The binder covers a mixed surface on a universal stress protein from Pseudomonas: the edge of a β-sheet, part of a helix and a leucine-rich loop. All structures and binding effects described here are computational predictions, not measurements.

Target sequence: MPYEHILVAIDLTDECDPVIRRASLLAKASGTKLSIVHIVEPMAMAFGGDVPMDLSQLQQQQFDQAKEKLKQVQDKYKDLDVKWGESHLVYGQPRQEIHQLAKNQACDLIVVGSHGRHGLALLLGSTANDVLHGAPCDVLAVSLKKADARKPE

Starting minibinder, 71 residues: MSYTRRAFLDLIRSKGNRVSLKEIIALYYAKGFEEKDIDVMRDVILENGAIIREEELPGGPDPVFSFKNPR

Predicted structure:
Amino acid sequence: MPYEHILVAIDLTDECDPVIRRASLLAKASGTKLSIVHIVEPMAMAFGGDVPMDLSQLQQQQFDQAKEKLKQVQDKYKDLDVKWGESHLVYGQPRQEIHQLAKNQACDLIVVGSHGRHGLALLLGSTANDVLHGAPCDVLAVSLKKADARKPE
Amino acid sequence: MSYTRRAFLDLIRSKGNRVSLKEIIALYYAKGFEEKDIDVMRDVILENGAIIREEELPGGPDPVFSFKNPR
């Protein structure tokens, strides 16, 4: 089934590479629009309750760093032969914000990384398992093991 | 091919290339699998690019993994 708009949820680390490349192969095959999103989570500093002001400053620094890293990701992959949508940097809870963005952008596939070893209840890892629960569309999980996707030559 | 991989592929194929998480869990216990076998089943899911959708099933909502040509 050809997809029309894929949303790729990434971390701003080198681990995003296999996720982006796998999604780009799907998008290229069908002329599908490919958008990326990174969610900046609120810092969970609930240990004292009196840290919200300092937490706000740290959150802003975190957001600014994420913005710079997202630009680096955009630049790194801009030459892939895909139809690029917007890149999104969103503050909030990953599951909620990813689902909302997919709905708002009419995405029909969400692509996420599988973050390693977990027990049977979290077969695909905590992030992927969380995203697929209640998702408004299809989900594809991608292994974050060493980059196994390459451009065809 | 490991025994675990073959058993999991057999399950998938016996279910028309669509398995729920509950069915995967049932296989795990029926075969007496261990934690290392979870890694094998995860690899099958990831390597085959399974498409996942939460579906309403008789036992309640559960992820369903759909495979095109699993190996």

At the outset, the binder's second strand runs beside target D138 to L140, its second and third helices meet the loop carrying target L120 and L123, and its third strand touches target L124 and L132. Each step makes a change to the template, meaning the best design so far. Residues belong to the binder unless marked as the target's.

Would R53->L be a step backward for this binder?

Prediction: Yes, computed binding worsens greatly. R53, on the second strand, rests against target C137 and forms a salt bridge with target D138. With leucine, the binder cannot be placed reliably on the target. Leucine has no charge to offer the aspartate, so the missing salt bridge is a likely cause.

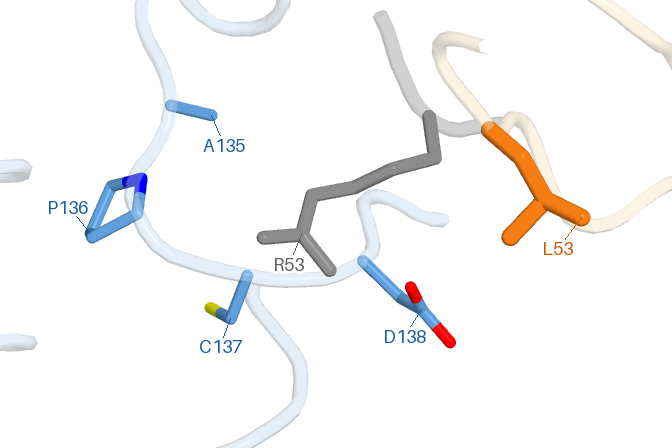
R53->L beside target P136, C137 and D138, with the old side chain gray, the new one orange and target residues blue. The close-ups each come from a single predicted structure, whose polar contacts are dashed; the discussion ignores those that don't recur across predictions.

If the L46->M variant were made, would it lose grip on the target?

Prediction: Yes, its grip is expected to loosen. L46, on the third helix, sits against target S114, A141 and S143. Methionine keeps the latter two and trades target S114 for target L124 and V142. Branched leucine may fit this patch better than a longer, more flexible chain.

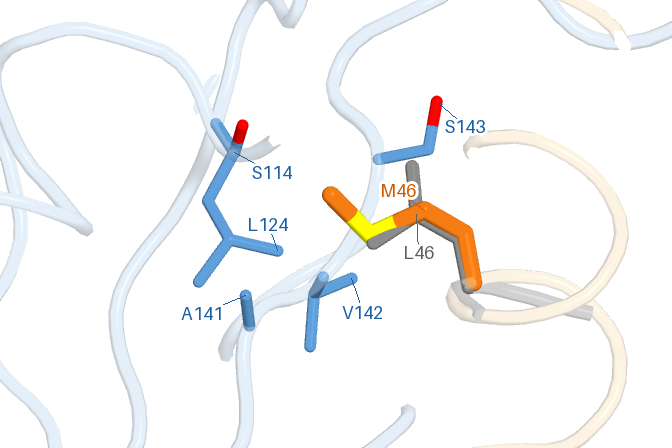
L46->M with target S114, L124, A141, V142 and S143.

Which label fits L21->Q: beneficial, detrimental or neutral?

Prediction: Beneficial, and the variant becomes the template. L21, on the second helix, only grazes target L120 and L123, and glutamine makes no lasting contact with the target. The contacts do not explain the gain, though a polar side chain may suit a position that is little buried.

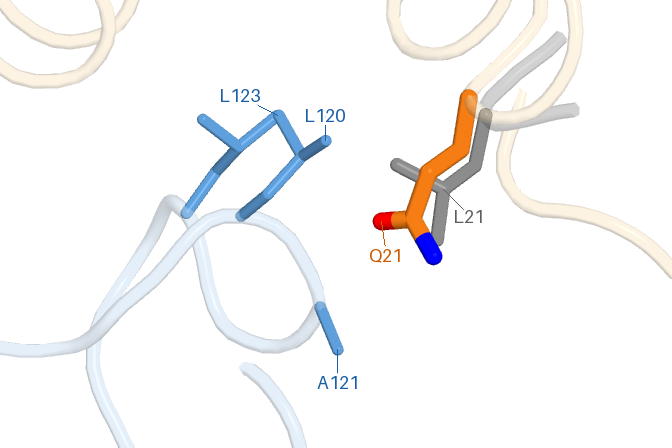
L21->Q near target L120, A121 and L123.

Could you check whether D39->H gives the target a stronger partner than the template?

Prediction: No, a weaker one is expected. D39, on the third helix, brushes target G116, while histidine brushes target R117. Elsewhere, E35 gains packing and a hydrogen bond with target H118, but I52 loses its packing against target V139. Removing a negative charge near a target arginine may also contribute.

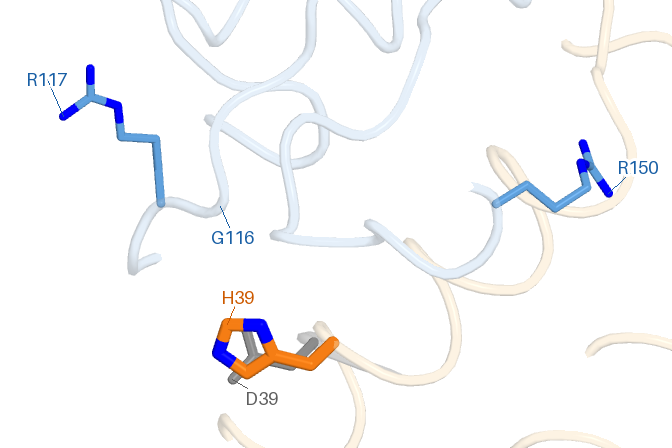
D39->H with target G116, R117 and R150.

Is the G49->A variant predicted to be the better binder here?

Prediction: No, it is predicted to be far worse. Either residue in this loop makes only glancing contact with target R22 and L140, yet with alanine, I52 no longer packs against target V139. Glycine allows backbone angles that alanine resists, and the loop may need them to position the second strand.

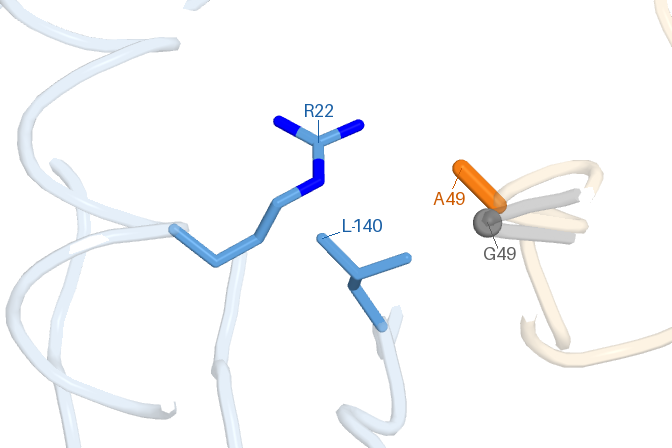
G49->A near target R22 and L140.

How would you characterise the effect of R53->D on binding to the target?

Prediction: Very unfavourable, as modelled binding suffers badly. In the current template, R53 hydrogen-bonds to the backbone of target P136 and C137, lies against the latter and pairs with target D138. Aspartate leaves the complex without a dependable arrangement, plausibly because it is short and sets one negative charge against another.

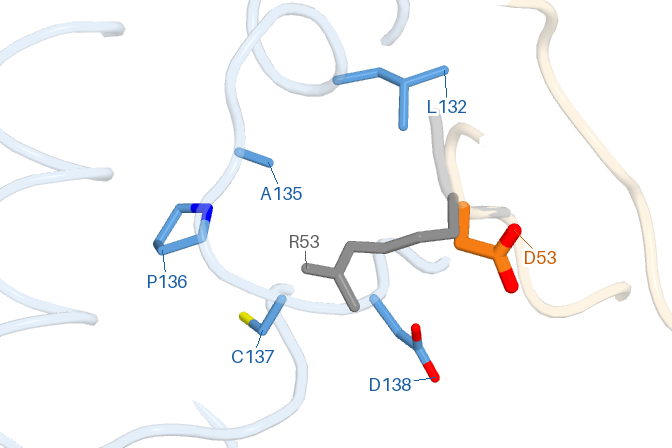
R53->D with target L132 and A135 to D138.

Would R53->A set this binder back?

Prediction: Yes, computed binding falls sharply. Alanine only skims target L132 and D138. The arginine's salt bridge and hydrogen bonds are gone, as is the packing of I52 against target V139. Since hydrophobic, acidic and small replacements all fare badly, this position probably depends on arginine's reach and positive charge.

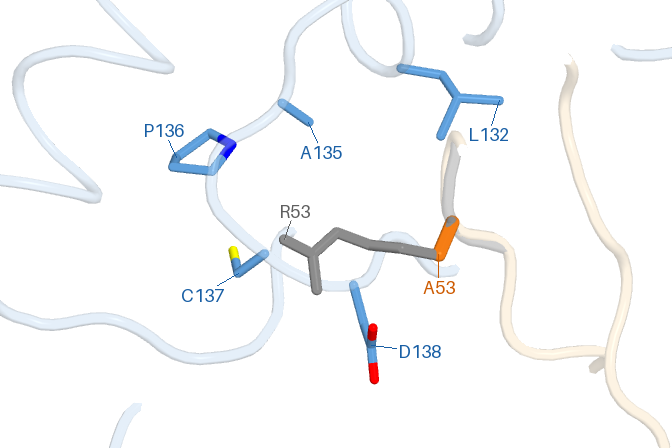
R53->A with target L132 and A135 to D138.

If the I52->Y variant were made, would its hold on the target weaken?

Prediction: Yes, its hold is expected to weaken greatly. I52, on the second strand, nestles among target L124, L132 and V139, and its backbone hydrogen-bonds to that of target V139. Tyrosine yields no trustworthy binding position. Its ring is probably too bulky for this hydrophobic space and may pry the paired strands apart.

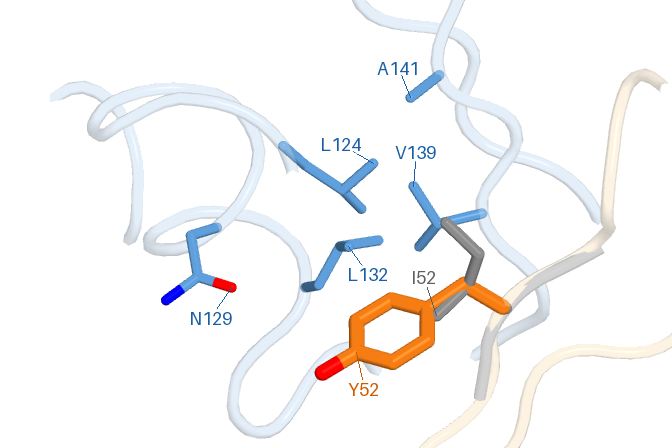
I52->Y among target L124, N129, L132, V139 and A141.

Is R42->V best labelled beneficial, detrimental or neutral?

Prediction: Beneficial, so V42 joins Q21 in the template. R42, on the third helix, lies against target G116 and L123 and hydrogen-bonds to their backbones. Valine keeps only the packing with target L123, while Q21 now meets that same leucine and Y29 meets target L120. A compact hydrophobic residue may let the second helix settle against the target loop, outweighing the lost hydrogen bonds.

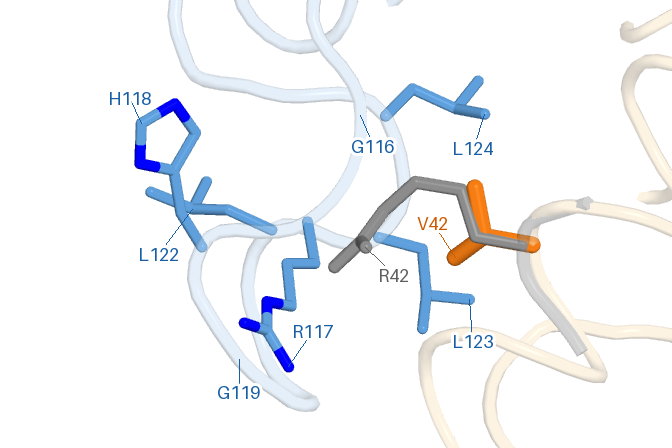
R42->V beside target G116 to G119 and L122 to L124.

Does K68->S give the target a stronger partner than the template?

Prediction: No, a roughly equivalent one is expected. Neither lysine nor serine at this loop position keeps in contact with the target, which fits the lack of a clear effect. The template retains K68.

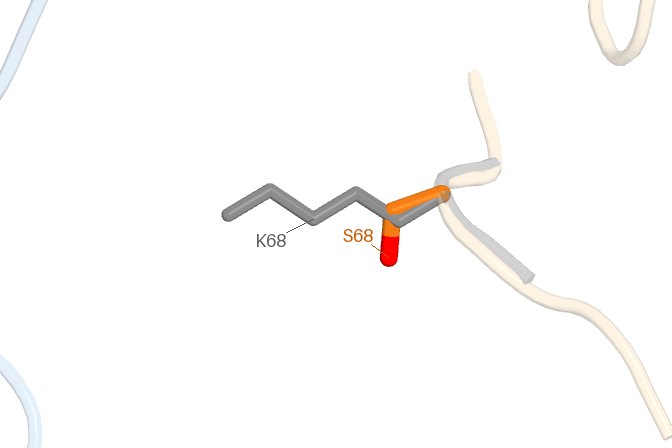
K68->S, with no target residue close enough to be drawn.

Is the Q21->R variant predicted to bind better than the template?

Prediction: No, it is predicted to be much worse. Q21 now rests against target L123, and with arginine the binder's placement becomes uncertain. A long, charged side chain may be hard to accommodate beside the leucines of the target loop.

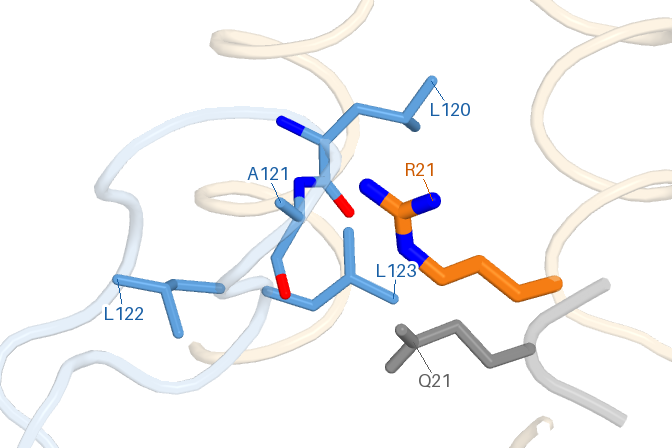
Q21->R, with the variant laid onto the earlier design's pose, near target L120 to L123.

What effect does I25->W have on binding to the target?

Prediction: An unfavourable one, as modelled binding suffers. Both residues touch target L120 from the second helix. With tryptophan, I45 gains contact with target L123, but Q21 and I24 lose it, and Y28 parts from target L120. The large ring seems to keep its own contact at its neighbours' expense.

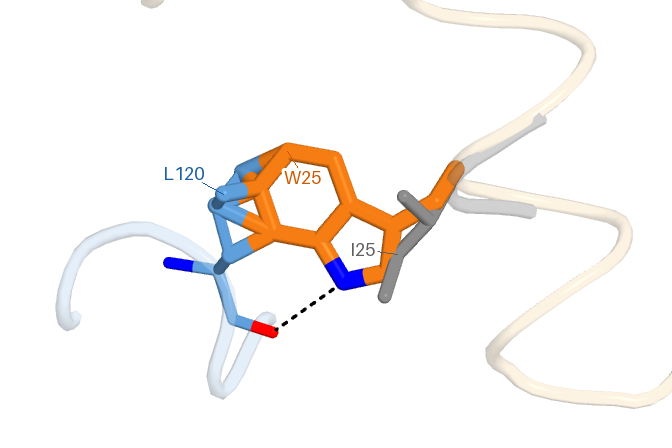
I25->W beside target L120.

Would P63->S be a step backward?

Prediction: Yes, a large drop in binding is computed. P63, on the third strand, sits against target L132, whereas serine merely grazes target L123. E35 picks up contact with target R117, but Y29 leaves target L120, I52 loses its packing with target V139, and R53 loses its hydrogen bond to target C137. Proline's rigid, nonpolar ring may both cover the leucine and steady the wider interface.

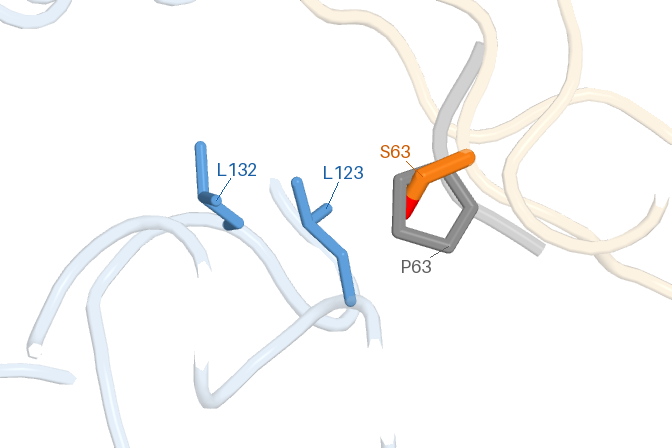
P63->S with target L123 and L132.

If the A50->T variant were made, would it lose grip on the target?

Prediction: Yes, its modelled grip loosens severely. A50, in the loop leading into the second strand, lightly touches target V139 and L140. With threonine, no reliable bound arrangement emerges. Such faint contacts explain little, although a β-branched residue might distort the loop.

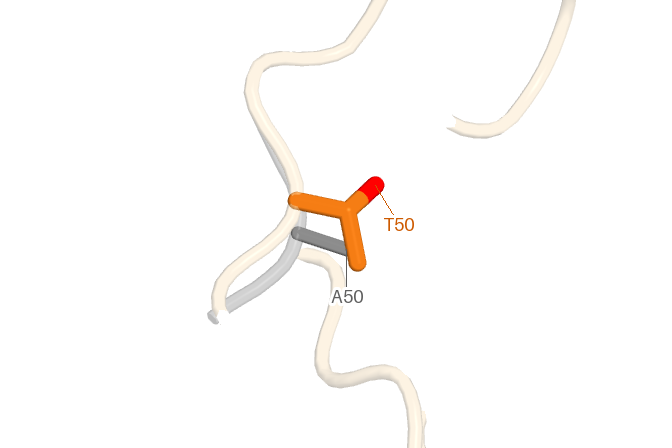
A50->T, with no target residue near enough to be drawn.

Which label suits Q21->L: beneficial, detrimental or neutral?

Prediction: Strongly detrimental. Restoring the original leucine, now alongside V42, replaces glutamine's packing against target L123 with marginal contacts to target L123 and H133. I24 also loses target L123, and I25 and Y28 lose target L120. Glutamine appears to help the whole second helix sit well, which extra hydrophobicity does not achieve.

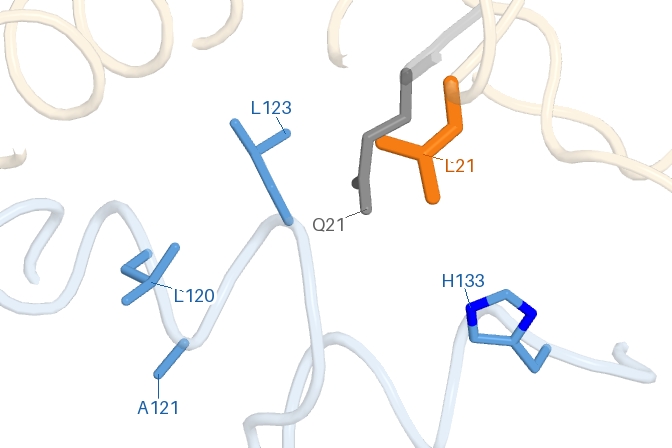
Q21->L with target L120, A121, L123 and H133.

Could you check whether Y29->L offers the target a stronger partner?

Prediction: No, a far weaker one is expected. Y29, on the second helix, leans on target L120, while leucine finds no stable contact. The binder shifts, losing the packing of I24 with target L123 and of I52 with target V139, along with the hydrogen bond from R53 to target C137. Tyrosine's longer reach may help hold the binder's orientation.

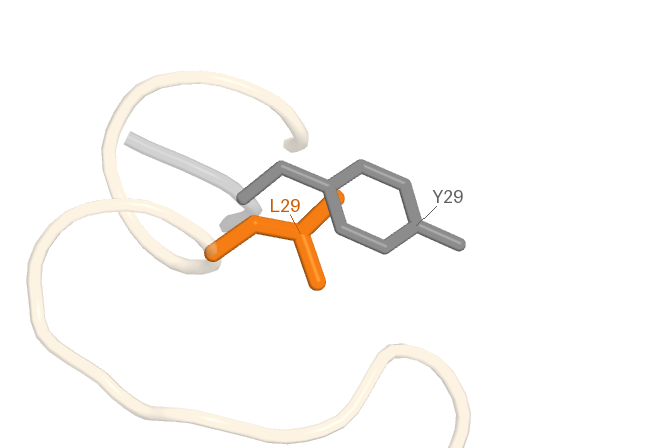
Y29->L, with the old binder laid onto the new pose and no target residue close enough to be drawn.

Is the V19->I variant predicted to be the better binder here?

Prediction: Yes, it is predicted to be better, and it becomes the template. Neither residue, on the first strand, makes lasting contact with the target, so the contacts do not account for the gain. The slightly larger side chain might improve packing within the binder.

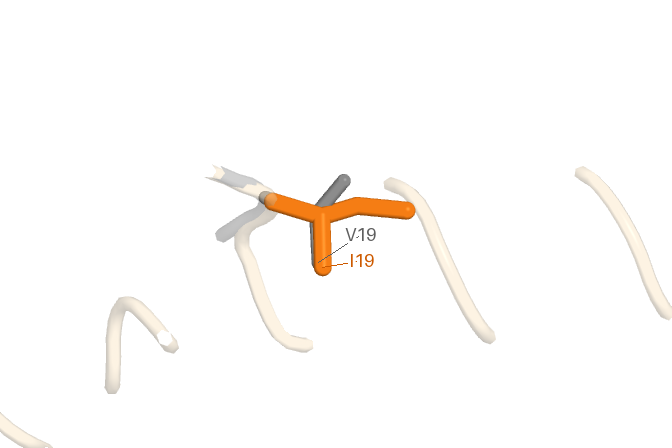
V19->I, with no target residue near enough to be drawn.

The best design overall carries V19->I/L21->Q/R42->V and is predicted to bind far better than the starting design, with a confidently modelled interface.

Final sequence: MSYTRRAFLDLIRSKGNRISQKEIIALYYAKGFEEKDIDVMVDVILENGAIIREEELPGGPDPVFSFKNPR

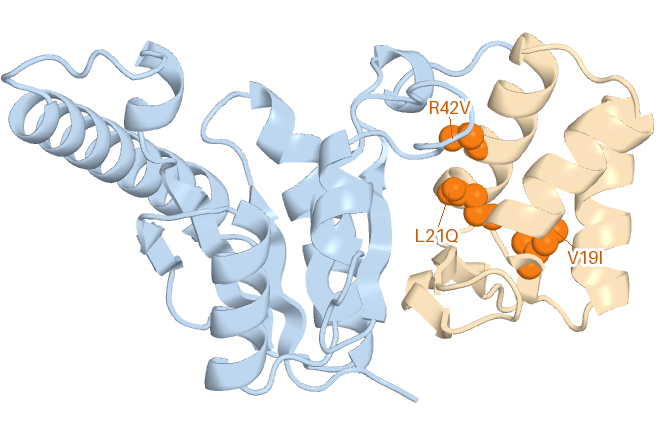
The whole final complex, with the target pale blue, the binder pale orange and the side chains that differ from the start as orange spheres.

Against this target, the predictions favor a binder strand that pairs with the backbone of target V139. It carries an aliphatic I52 against target L132 and V139, and a long, positive R53 opposite target D138. Nearby, P63 covers target L132, and L46 fits against target L124, A141 and S143. I51 adds packing with target D138 and L140, and E54 hydrogen-bonds to target H133 and G134, though no step tests either.

Around target L120 and L123, the predictions favor a largely hydrophobic face made of I24, I25, Y28, Y29, I38 and a compact V42, with neutral, polar Q21 alongside. Acidic E35 and D39 form salt bridges with target R117, and away from the interface isoleucine is preferred to valine at position 19. The predictions argue against replacing R53, P63 or Y29, putting large rings at positions 25 or 52, and enlarging loop residues G49 or A50. They also disfavor methionine at position 46, histidine at 39, and leucine or arginine at 21.